Scientist: One lysine on a strand of the bacterial RNA-binding protein KhpA is touched by both chains of our antibody Fv, with an aspartate pairing with its charge.

The target is MKELVEYIAKHIVTKPEEIRIVENQIGDKEVLLELYVADEDLGRIIGKKGKIAKNIRNILRAISLRKGIEYNLKIMETN

The starting binder is VH: QVQLVESGGGLVQPGGSLRLSCAASGFTFSKRTMSWVRQAPGKGLEWVSAIIPSTDVTYYADSVKGRFTISRDNSKNTLYLQMNSLRAEDTAVYYCARDLFLSYDPGDDAVWGQGTLVTVSS VL: QSALTQPASVSGSPGQSITISCTGTSSDVRSLVDVSWYQQHPGKAPKLMIYGISKRPSGVSNRFSGSKSGNTASLTISGLQAGDEADYYCSSTIYHLDKHVFGTGTKVEIK

Backbone model:
Amino acid sequence: MKELVEYIAKHIVTKPEEIRIVENQIGDKEVLLELYVADEDLGRIIGKKGKIAKNIRNILRAISLRKGIEYNLKIMETN
Amino acid sequence: QVQLVESGGGLVQPGGSLRLSCAASGFTFSKRTMSWVRQAPGKGLEWVSAIIPSTDVTYYADSVKGRFTISRDNSKNTLYLQMNSLRAEDTAVYYCARDLFLSYDPGDDAVWGQGTLVTVSS
Amino acid sequence: QSALTQPASVSGSPGQSITISCTGTSSDVRSLVDVSWYQQHPGKAPKLMIYGISKRPSGVSNRFSGSKSGNTASLTISGLQAGDEADYYCSSTIYHLDKHVFGTGTKVEIK
């Protein structure tokens, strides 16, 4: 799953080399994907009214239903 | 030291308007997600709104959507909540808080203000 | 009508362990992720005790621990002390709804 999110994200952002995804098993059939992007790309990955982030989550939801594994996406701020 | 200080609370009539401010210091304000959280007297915490860094993306609880507007001025390190069409059920202590929505790992840095009281009464 | 339900109160004796539950009871809570726990003494702002389900901020006693099983998160307080008497709230972001939610709150009493 992280490869799919990485592929989508790197075609949206201006600094694809700064993309990092951490995959966490948070339950038996629950996975949390933590997506890091460059600070200037945070707005691009979220999109106007949050629509891009929402669409990525919708794709993950469709896969979750098919595989019986709940995939969650968390977009990480950097300090 | 990291600090959040709310102001602008007070007594207002139903249907009225009020603008809350939250002055931030001790961190890079422009890079952090900020939220408003309220607590009615004797009741639990209710998330109200959040604003995402480096973008104008805002989110609202259903109870305030269309009536409240969150905004920020990064040049002044200040978070705002414009509250319109106020109702009695909006009576609460309003807190500003850092890092509630987009789950930046707060580590040692989770910060809440002390709150400002808004009373909506005739 | 919170999406996260907690018991109204939990009590214990000094030195005992207690556990506070936080359950996603709405169909809108598909997965309970990124759970935080807050302690609130009367008249004070909430204090973060646990984040990321089980991570503890610096300066928070290791008597506080968090866990999750299914759609229920738990806060455990071991070695219960008088200063632990407070209200406790869980919280989580429901990402597909673009909302953050707090649990209904639990009063911890020392008896």

Colleague: That is target K74. Numbering runs sequentially along each chain, and binder residues are marked HC (heavy) or LC (light). None of these binders has been made or assayed; structures and outcomes alike are computed.

Scientist: LC Y95, in CDR-L3, rests against target R57 and K74. Does Y95→Q cost us anything in binding?

Colleague: Yes, predicted binding drops, and no reliable pose emerges. Glutamine probably cannot replace a broad ring lying against those long side chains.

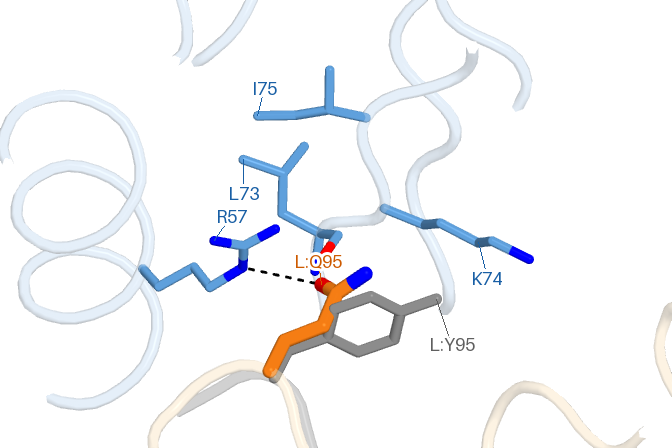
LC Y95→Q near target R57 and K74, with the old side chain gray, the new one orange and target residues blue. Dashes in these pictures mark polar contacts in a single prediction; the text goes by what most predictions agree on, which may be fewer bonds.

Scientist: LC R30 touches target R61 despite their like charges, and LC D98 grazes target K54 and R57. Are R30→K and D98→T together worth it?

Colleague: Probably not; binding is predicted to fall sharply, again without a trustworthy pose. Removing an acid beside basic residues may hurt, but neither swap is isolated.

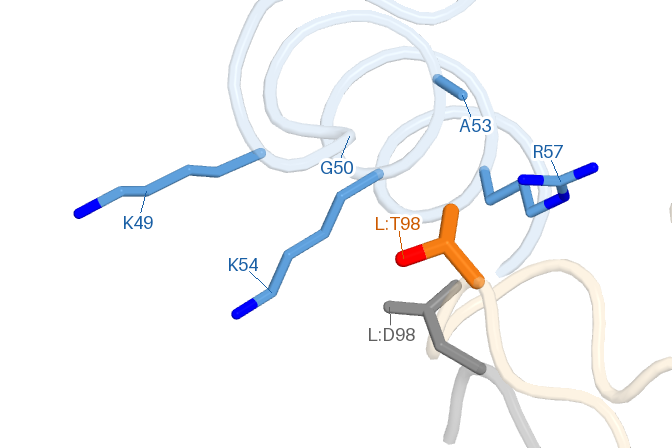
LC D98→T near target K54 and R57.

Scientist: HC T55 in CDR-H2 touches target G43, while HC D105 in CDR-H3 has no stable partner. How do T55→S and D105→S look together?

Colleague: Promising: predicted binding improves. HC S55 still meets G43, HC S105 hydrogen-bonds to the backbone of target E77, and HC R32 gains a salt bridge to E77. Shedding an acid near that glutamate may help, though the credit cannot be divided. This becomes the template, the design that new swaps build on.

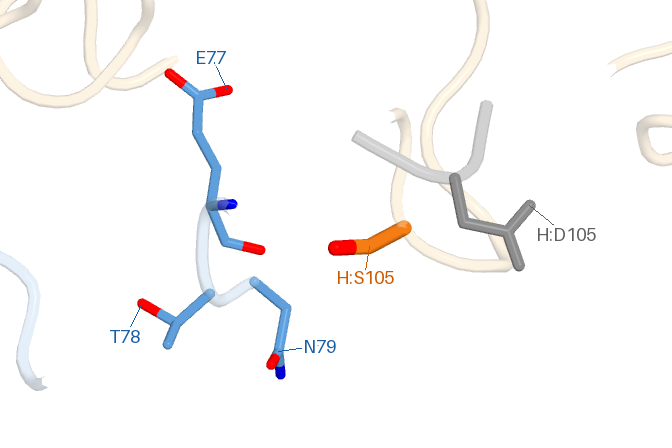
HC D105→S near target E77, T78 and N79.

Scientist: Back to LC R30, beside target R61. Does R30→E weaken the interaction?

Colleague: Yes, in the model it does. The glutamate forms a salt bridge with R61 but sits near target E70, and the HC R32 bridge disappears. It seems to trade one repulsion for another.

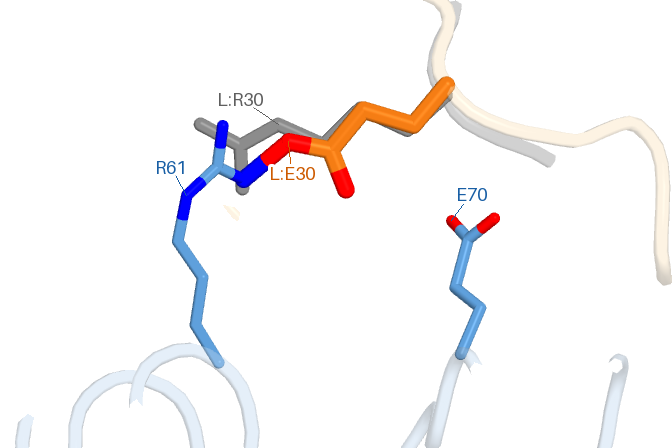
LC R30→E with target R61 and E70.

Scientist: HC R32, in CDR-H1, pairs with target E77 in the template. Does R32→S cost us anything?

Colleague: No cost; predicted binding holds. Serine only brushes target E77 and N79, so that bridge looks dispensable. With no gain, the template stays.

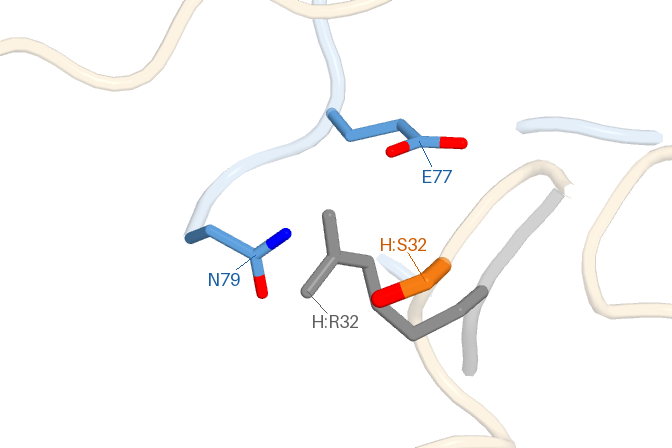
HC R32→S near target E77 and N79.

Scientist: I'm thinking about HC P106→K, where the proline makes no lasting contact. Worth it?

Colleague: Probably, yes. A gain in binding is predicted. The lysine lies against target M76, the pose shifts, and HC L102 gains a backbone hydrogen bond to target K74, although the HC R32 bridge goes. Added reach and a freer backbone may let CDR-H3 settle along the strand. This is the new template.

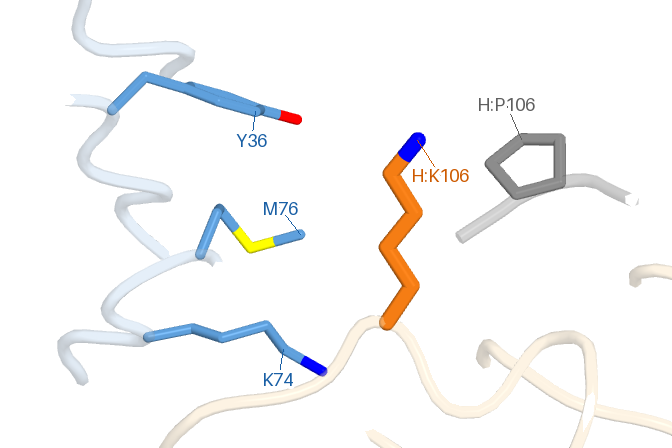
HC P106→K near target Y36, K74 and M76, with the old binder laid onto the new pose.

Scientist: HC S105 now has a backbone hydrogen bond with target K74. How does S105→K look?

Colleague: Poor; modelled binding deteriorates. The lysine reaches target Y36 and bonds backbone to backbone with E77, but HC L102 and S103 lose their backbone bonds to target K74, R57 and I75. The longer side chain probably displaces the loop.

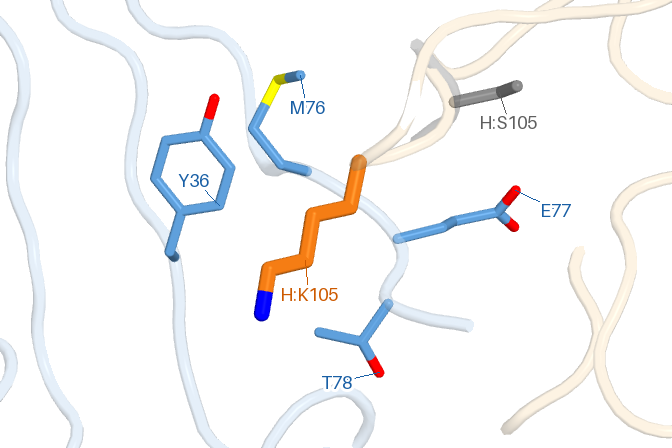
HC S105→K near target Y36 and E77, with the old binder laid onto the new pose.

Scientist: Those backbone bonds remain in the template. Do HC L102→Y and S103→T together weaken the interaction?

Colleague: Yes, it is predicted to weaken. The tyrosine touches and hydrogen-bonds to target R57, and the threonine touches I75, but the backbone bonds vanish and HC Y104 loses its hydrogen bond to R57. Extra bulk from either swap could be responsible.

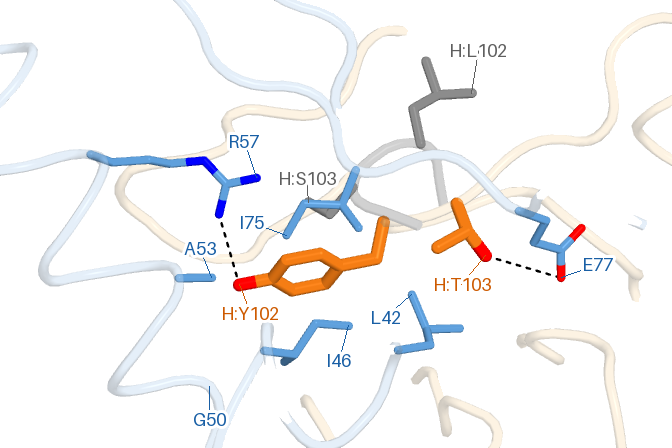
HC L102→Y and S103→T near target R57 and I75, with the old binder laid onto the new pose.

Scientist: LC H96 leans on target R61 and has a backbone hydrogen bond with K54. Does H96→E cost us anything?

Colleague: Yes, binding is expected to decline. The glutamate finds no steady partner, and the pose moves. Even beside basic residues, a ring seems more useful here than a negative charge.

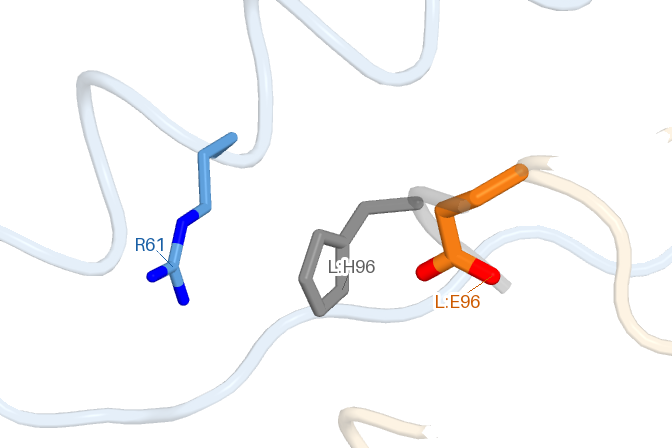
LC H96→E near target R61.

Scientist: HC V57 sits against the target loop at K49 and G50. Is V57→I worth it?

Colleague: Probably not; predicted binding falls. Isoleucine keeps K49 but loses G50. Perhaps the extra carbon fits poorly so near the glycine backbone.

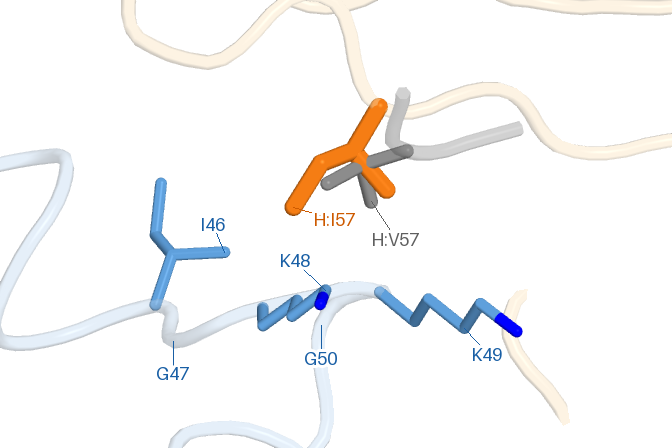
HC V57→I near target K49 and G50.

Scientist: HC P53, in CDR-H2, touches target E77. How does P53→L look?

Colleague: Promising, with stronger binding predicted. The leucine meets target L42 instead, and LC Y95 gains target L32, though HC I52 leaves target I46 and LC R30 loses a bridge to target E70. Pairing leucine with a nonpolar helix residue plausibly helps. It joins the template.

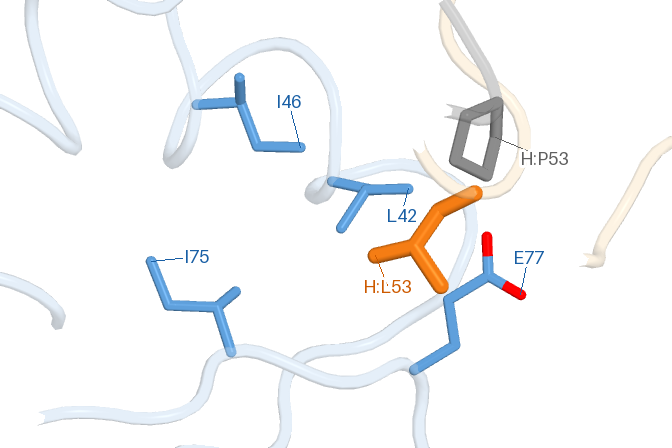
HC P53→L near target L42, I46 and E77.

Scientist: LC I53, in CDR-L2, just skims target I26. Does I53→Y weaken the interaction?

Colleague: No, the modelled interaction is essentially unaffected. The ring does settle on I26, while HC V57 slips off target G50, so the changes may cancel. The template keeps isoleucine.

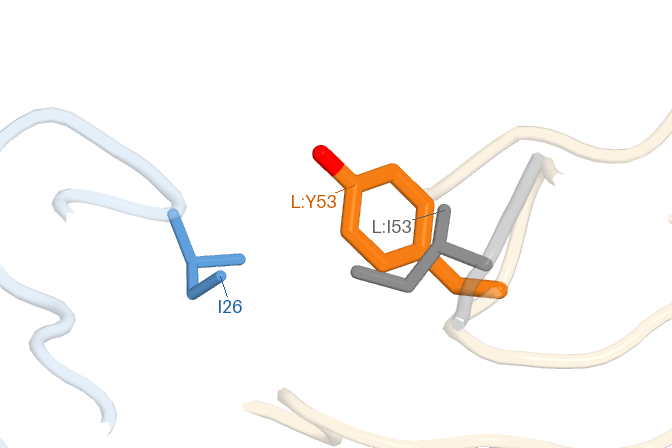
LC I53→Y beside target I26.

Scientist: LC H96 still rests on target R61. Does H96→D cost us anything?

Colleague: Yes, a large loss is predicted. Aspartate hardly reaches R61, HC L102 loses its bond to target K74, and LC Y95 leaves target L32. As with glutamate, an acid appears unable to replace the ring's packing.

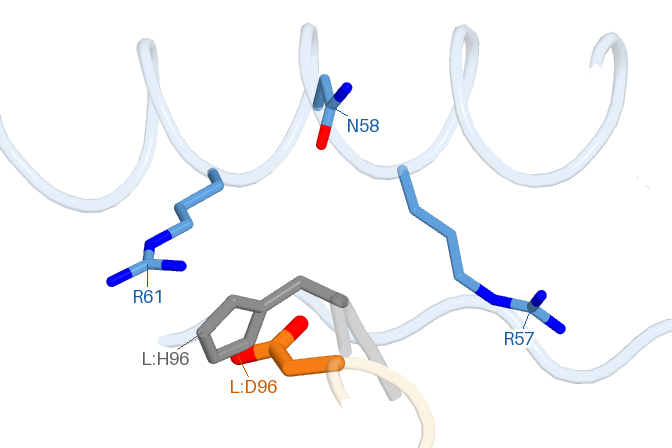
LC H96→D near target R57, N58 and R61.

Scientist: What about HC L102→W alone, where the leucine has that backbone bond to target K74? Worth it?

Colleague: Probably not; computed binding falls steeply. Tryptophan contacts target I75, but both this position and HC S105 lose their bonds to K74. As the tyrosine variant also suggests, a large ring may push the loop off the strand.

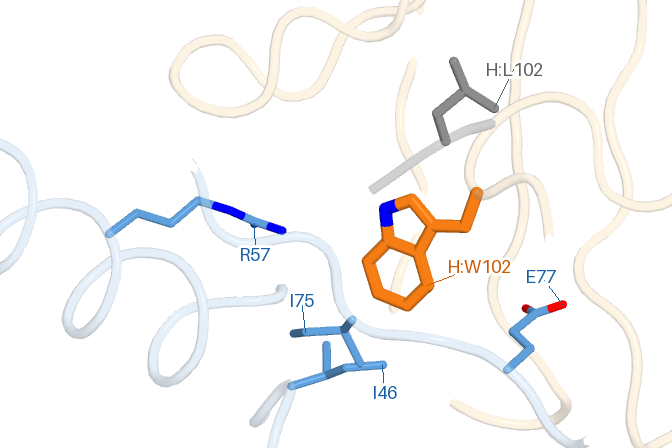
HC L102→W near target R57 and I75, with the old binder laid onto the new pose.

Scientist: HC S55 lightly touches target I46, and HC S103 has backbone bonds with target R57 and I75. How do S55→E and S103→H look together?

Colleague: Poor; predicted binding worsens. The glutamate has no stable contact, while the histidine keeps both bonds and adds packing against R57. LC Y95 loses target L32, but the contacts don't clearly explain the decline or single out either swap.

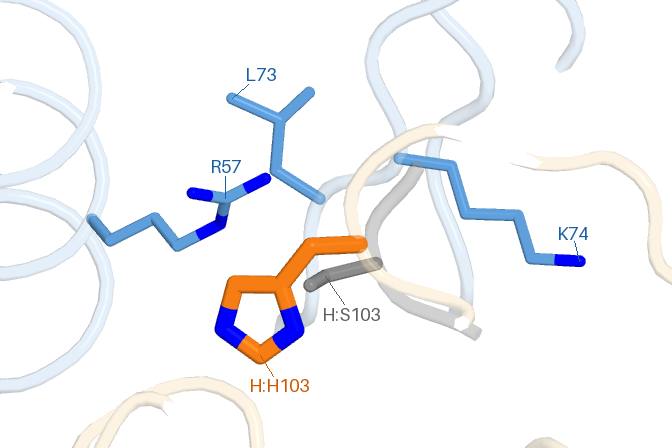
HC S103→H near target R57, L73 and K74.

Scientist: Which design comes out best?

Colleague: The template carrying HC P53→L, T55→S, D105→S and P106→K. It has a confidently modelled interface and is predicted to bind far better than the start.

Its sequence is VH: QVQLVESGGGLVQPGGSLRLSCAASGFTFSKRTMSWVRQAPGKGLEWVSAIILSSDVTYYADSVKGRFTISRDNSKNTLYLQMNSLRAEDTAVYYCARDLFLSYSKGDDAVWGQGTLVTVSS VL: QSALTQPASVSGSPGQSITISCTGTSSDVRSLVDVSWYQQHPGKAPKLMIYGISKRPSGVSNRFSGSKSGNTASLTISGLQAGDEADYYCSSTIYHLDKHVFGTGTKVEIK

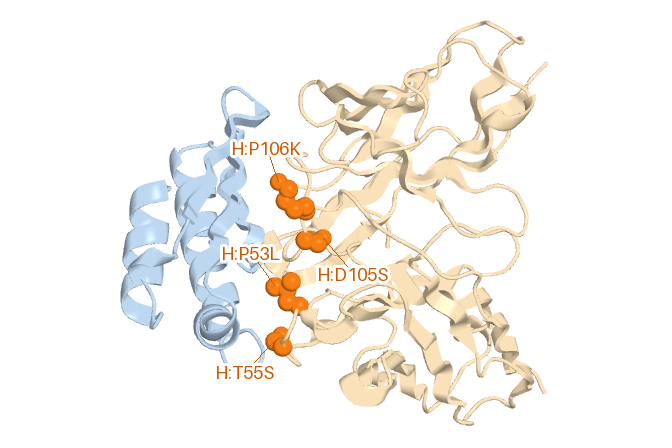
The final complex, with the target pale blue, the binder pale orange and side chains that differ from the start as orange spheres.

Scientist: So what does this target want from a binder?

Colleague: The predictions favor a CDR-H3 that hydrogen-bonds through its backbone along target K74 and I75. That goes with leucine at HC 102, serines at HC 103 and 105, HC Y104 against target I46 and R57, and HC K106 lying on target M76 and pairing with E34. Nearby, they favor aliphatic side chains: HC L53 on target L42, and the compact HC V57 on the K49–G50 loop.

They also favor rings at LC 95 and 96, against target K74 and R61 respectively. Salt bridges complete the modelled interface: LC D34 with target K74, LC D98 with K54 and R57, LC K68 with E30, and HC K31 with D39. They argue against large rings at HC 102, lysine at HC 105, and acids at LC 30 or 96, however inviting target R61 looks.